# Editing a minibinder against GrlR

The target was GrlR, a negative regulator of type III secretion, from Propionispora.

Target sequence: MSKSIWSFQFRTKNLSFGAGTAVLDGDQLIGGDASFYHVGKLSFENDAITGSVCVNKHGTGPSFFGAIHSYTLSLTGHRKEDQMTLSGYMVENPLLKITMELTKILDLE

Starting binder sequence: SSEKELEEAIKILEEAYKKKASLNELVEILVKIKKKVTEENAIKIVKYFKKKGYGGFAFPIAAVLLN

Nothing here was measured: all structures and effects on binding were computed predictions.

## 1. Candidate A21V

A21V was predicted to be equivalent to the parent sequence, here the starting binder. Neither alanine nor valine made steady target contact from this loop position, and the edit was not kept.

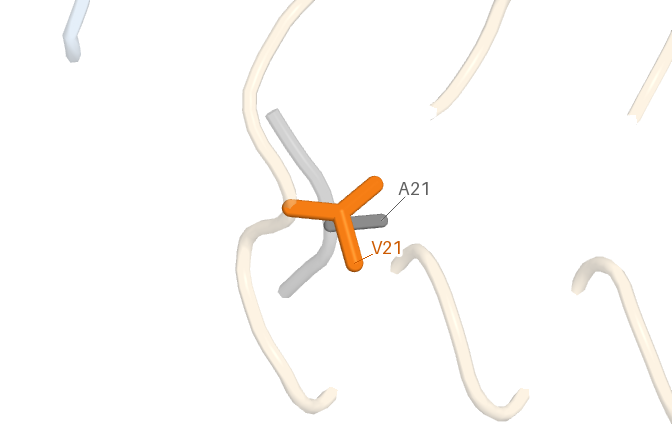
Close-up of A21V, with no target residue near enough to draw; close-ups show old side chains in gray, new ones in orange and target residues in blue. Each close-up shows one of several predicted models, with close polar atoms joined by dashes; the description keeps to bonds found in a majority of the models.

## 2. Candidate A58K, A63D, V64A

Together, A58K, A63D and V64A were expected to lower affinity. In the parent sequence's helix 4, A63 rested against target L96, A58 grazed target F17, and V64 grazed target L95 and L96. The candidate could not be placed reliably and was dropped. Introducing charges beside greasy residues may have been costly, but no edit could be singled out.

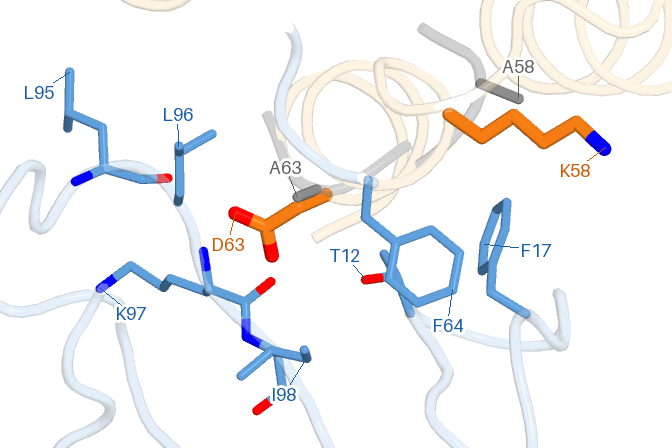
A63D and A58K laid onto the parent sequence's pose, with target residues including F17, L95 and L96.

## 3. Candidate V46A, K50W, F59N

The modelled effect of V46A, K50W and F59N on binding was negative. In helix 3, V46 had touched target L15 and F17, while K50 hydrogen-bonded to the backbone of target S16. F59, in helix 4, had lain against target F17 and I98. The candidate's pose was uncertain, plausibly because it gave up both nonpolar packing and the lysine's bond. It was discarded.

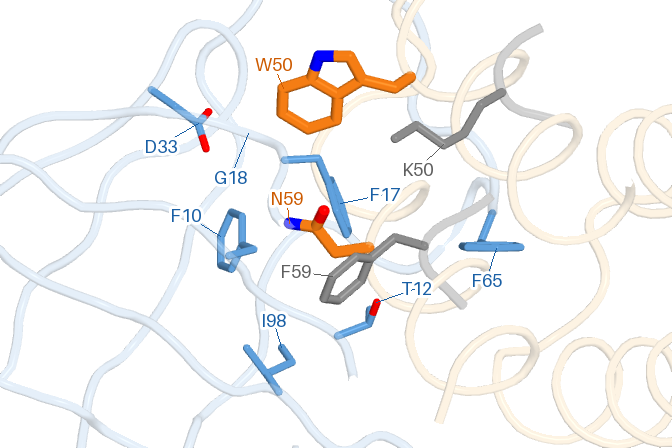
F59N and K50W, with target residues including F10, F17 and I98.

## 4. Candidate A63Y

The A63Y variant lost predicted affinity and was set aside. No dependable pose emerged, so one could only infer that a bulky, rigid ring fitted poorly where alanine had met target L96.

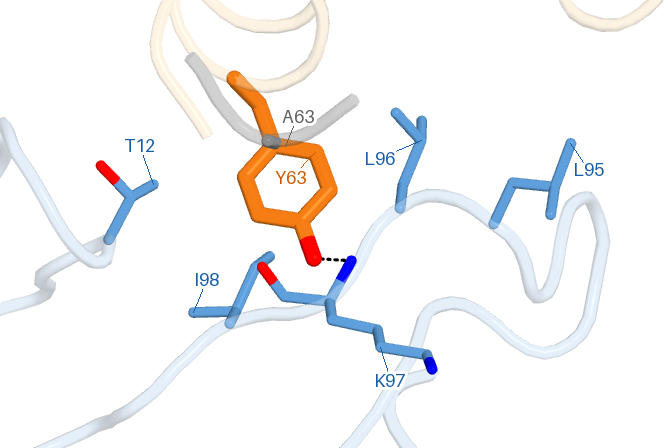
A63Y, with target T12, L95, L96, K97 and I98.

## 5. Candidate A21V, L23V, A63M

A21V, L23V and A63M were computed to be highly favorable for binding. M63 kept alanine's contact with target L96, extended to K97 and I98, and formed a backbone-to-backbone hydrogen bond with K97. Flexible methionine could probably follow a surface that tyrosine could not. In helix 2, V23 retained leucine's contacts with target F65 and I68 but lost M90 and L96, while V21 still had no steady partner.

The contacts pointed to M63, though it was not tested alone. This candidate became the parent sequence.

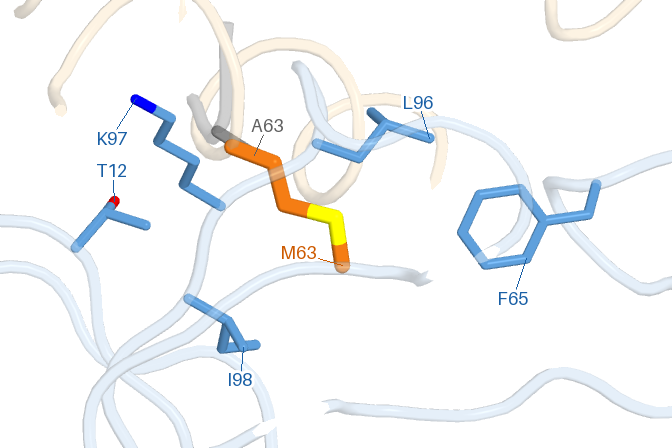
A63M, with target residues including L96, K97 and I98.

## 6. Candidate I43A

The I43A variant was predicted to bind more weakly than the parent sequence. Neither residue at this helix 3 position touched the target steadily, yet binder M63 lost its packing and backbone bond with target K97, and binder A62 left target T12. Binder A58 gained contact with target F17. The isoleucine may have supported the interface indirectly, and it was retained.

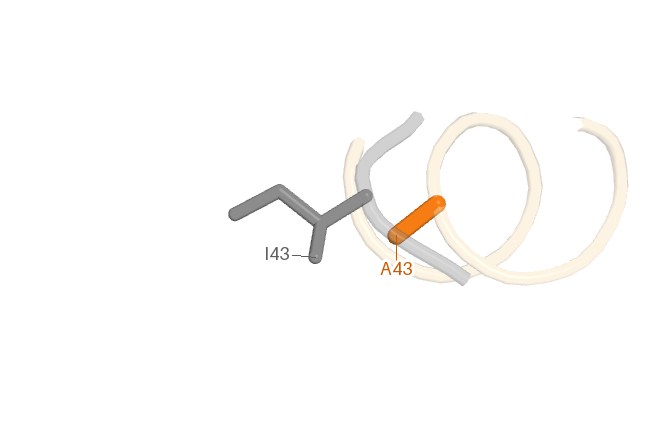
I43A, with no target residue near enough to draw.

## 7. Candidate A62S

A62S came out stronger than the parent sequence in the prediction. This helix 4 residue still sat against target T12 and F17, but its new hydroxyl hydrogen-bonded to T12. Binder L66 also gained a backbone bond with target K13, although binder F59 lost target F10. Serine apparently supplied a polar partner with little added bulk, and the edit was carried forward.

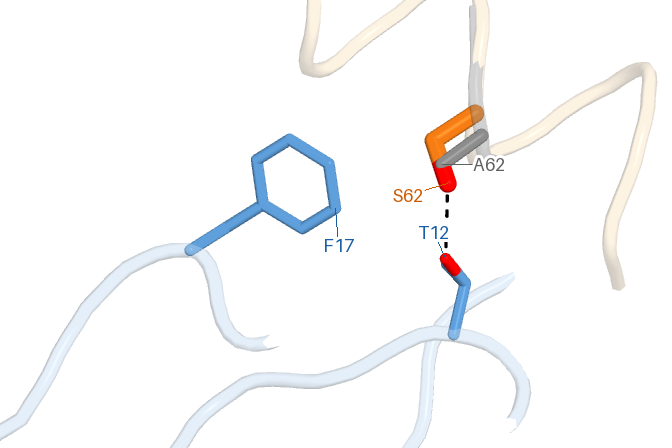
A62S, with target T12 and F17.

## 8. Candidate V23I, L66D

V23I and L66D were expected to raise affinity. I23 added target F64 and L96 to valine's contacts with F65 and I68. In the binder's terminal loop, D66 kept leucine's packing and backbone bond with target K13. It also hydrogen-bonded to target T12 and N14 and to the backbone of K13, N14 and L15. A short carboxylate is well suited to accepting bonds from a loop's backbone NH groups.

Elsewhere, binder K47 met target L15, binder F59 regained target F10, and binder N67 bonded to the backbone of target K97. Either edit could have contributed, and both entered the parent sequence.

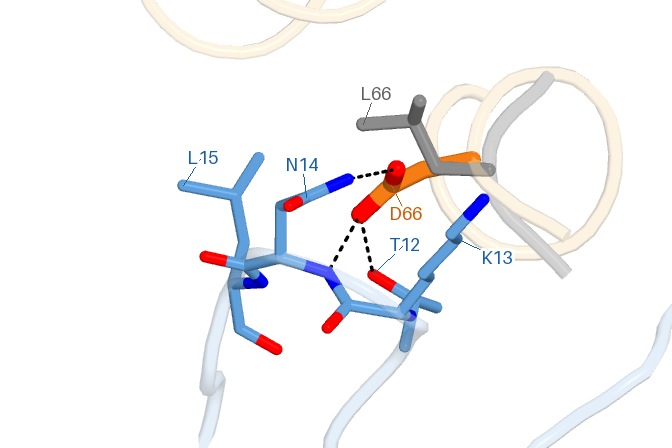
L66D, with target T12, K13, N14 and L15.

## 9. Candidate V46Y

The computed effect of V46Y was about neutral. Tyrosine kept valine's contact with target L15 but lost F17, and binder K50 lost its hold on target S16 and F17. New contacts, including a hydrogen bond from binder E39 to target N14, may have compensated. Valine stayed.

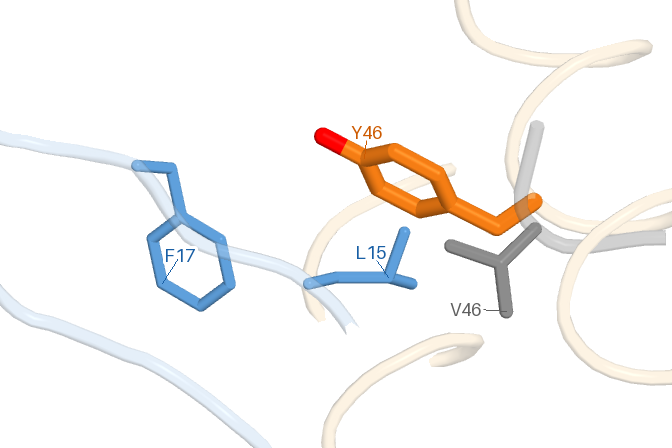
V46Y, with target L15 and F17.

## 10. Candidate K50R, F57H, A58M

The variant with K50R, F57H and A58M lost modelled affinity. Its pose shifted. R50 preserved the bond to the backbone of target S16. In helix 4, position 57 left target F65 for F8, F10, F36 and V55, hydrogen-bonding to D33 and Y71, while M58 reached target Y71 and M90. Binder F59, however, lost target F10 and I98. The new contacts apparently did not make up for the old arrangement, and the candidate was dropped.

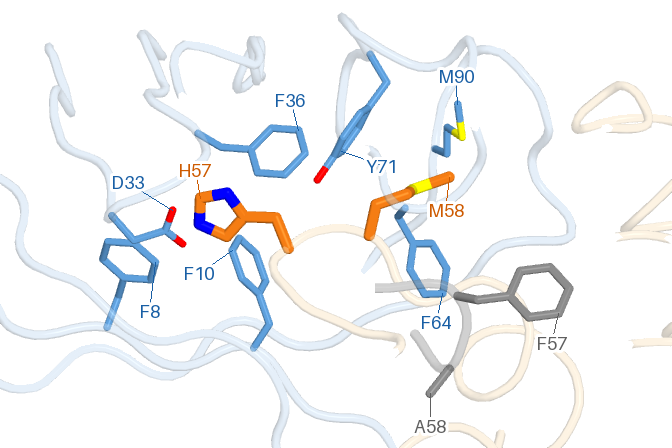
F57H and A58M, with the old binder laid onto the new pose and target residues including F10, D33, F36, Y71 and M90.

## 11. Candidate V21L, V27I, D66G

V21L, V27I and D66G were predicted to be highly unfavorable. Like the valines before them, L21 only brushed target F65, and I27 in helix 2 lay against target N93, L95 and L96. G66 kept only the backbone bond with target K13, and binder N24 lost its bond to target N93. Removing the carboxylate seemed the likeliest cause, though the edits were not separated. None was kept.

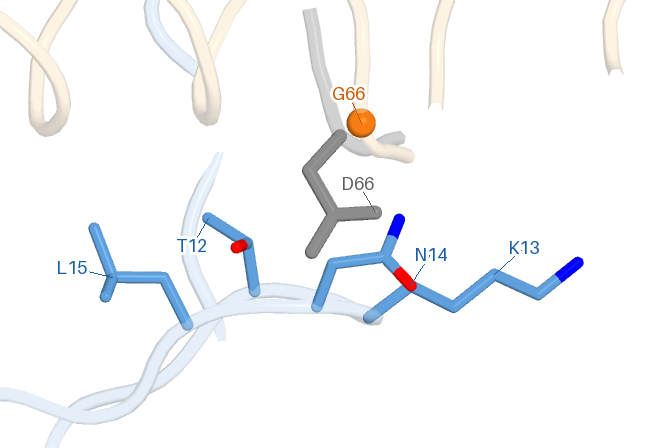
D66G, with target T12, K13, N14 and L15.

## 12. Candidate I23A, D66G

With I23A and D66G, predicted binding was much weaker than for the parent sequence. A23 reached only target F65, giving up F64, I68 and L96. G66 bonded through its backbone to target K13 and N14, but had no side chain to reproduce aspartate's network. Both truncations probably mattered, and the candidate was discarded.

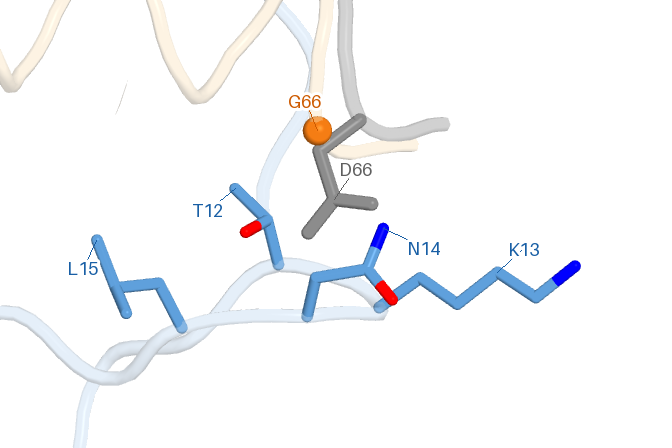
D66G, with target T12, K13, N14 and L15.

## 13. Candidate I23V, P60M, S62E

Compared with the parent sequence, I23V, P60M and S62E gave far weaker computed binding. V23 held only target I68. M60, in helix 4, added target I68 to proline's contacts with F64 and F65. E62 bonded to target T12, N14 and the backbone of N14 and L15, but left F17, and binder K50 lost its bond to target S16.

Glutamate may have crowded a second negative charge into the loop already engaged by binder D66, although lost packing was another plausible cause. The edits were not kept.

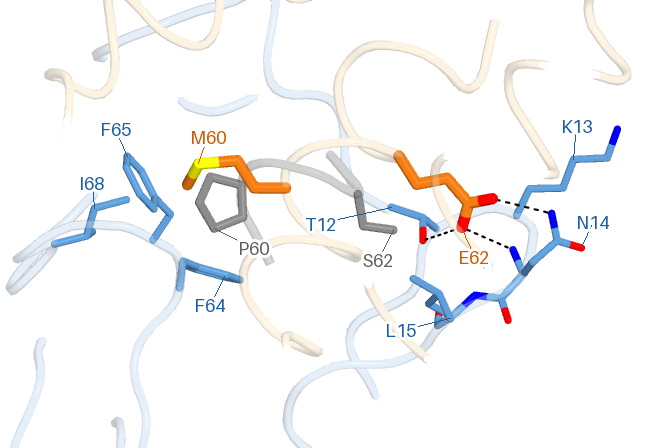
S62E and P60M, with target residues including T12, N14, L15, F64, F65 and I68.

## 14. Candidate V27F

V27F was expected to lower affinity sharply. Phenylalanine still touched target L95 and L96 but lost N93, and binder M63 lost its backbone bond with target K97. The ring was probably too large to let the neighboring helix seat properly, so valine remained.

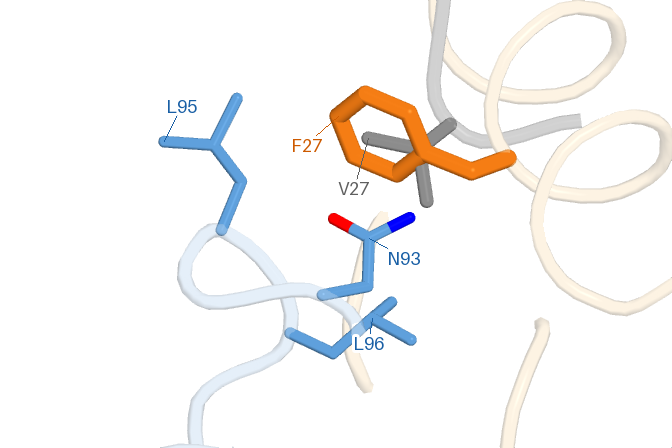
V27F, with target N93, L95 and L96.

## 15. Candidate N24A, D66L

The predicted effect of N24A and D66L was strongly negative. In helix 2, A24 could not make asparagine's hydrogen bond to target N93. L66 merely skimmed target T12, K13 and L15, without aspartate's bonds. Both edits removed polar interactions, so their shares of the loss were unclear. Neither was kept.

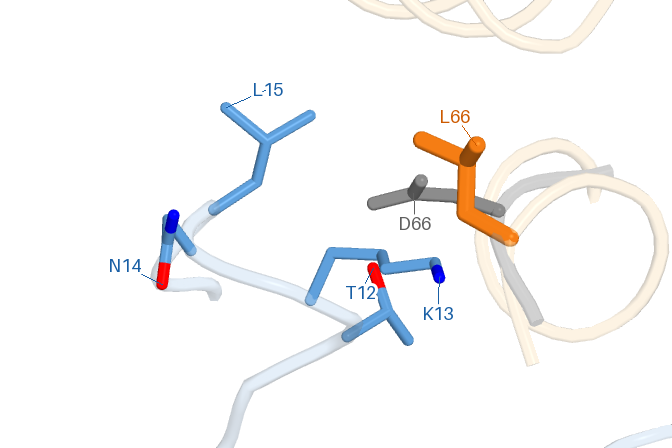
D66L, with target T12, K13, N14 and L15.

## 16. Candidate Y17R, F59Y, N67S

The variant with Y17R, F59Y and N67S gained predicted affinity. Position 17, in helix 1, had no steady target contact before or after. Y59 kept target F17, F64 and I98 but lost F10. At the binder's end, S67 rested against target K97 instead of bonding to its backbone. Binder E39 gained a hydrogen bond to target N14, and binder I43 met target L15. These contacts did not clearly explain the gain. All three edits were carried forward.

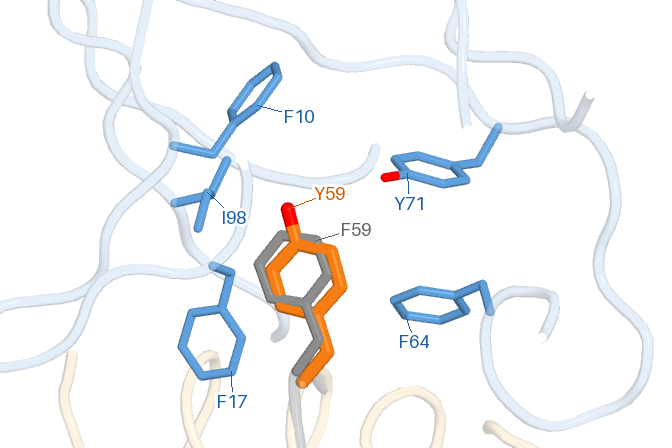
F59Y, with target F10, F17, F64, Y71 and I98.

## What the predictions favored

Candidate 16 was the best overall, with a confidently modelled interface and far stronger predicted binding than the start. It carried Y17R, A21V, L23I, F59Y, A62S, A63M, L66D and N67S.

Final binder sequence: SSEKELEEAIKILEEARKKKVSINELVEILVKIKKKVTEENAIKIVKYFKKKGYGGFAYPISMVLDS

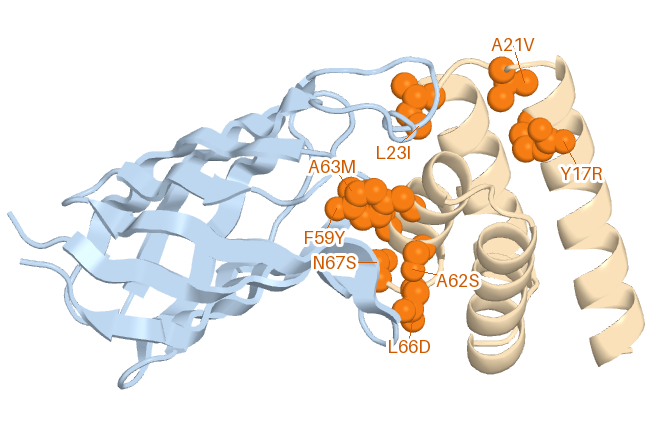
The final complex, with the target in pale blue, the binder in pale orange and side chains that differ from the start as orange spheres.

The predictions favored closely fitted nonpolar packing across the target's F17, F64, F65, I68, L95, L96 and I98. On the binder, that meant isoleucine at 23, a compact valine at 27, an aromatic ring at 59 and flexible methionine at 63, whose backbone also bonded to target K97. Isoleucine at 43 was worth keeping, perhaps for structural support.

Along the target's T12 to S16 stretch, they favored polar binder residues: a small hydroxyl at 62, aspartate at 66, lysine at 50 and E39 opposite target K13. Binder N24 supplied a further hydrogen bond to target N93.

The clearest edits to avoid were those tested alone: phenylalanine at 27, alanine at 43 and tyrosine at 63. Shrinking I23, lengthening S62 to glutamate and replacing D66 with glycine or leucine also accompanied large predicted losses, though always alongside other edits.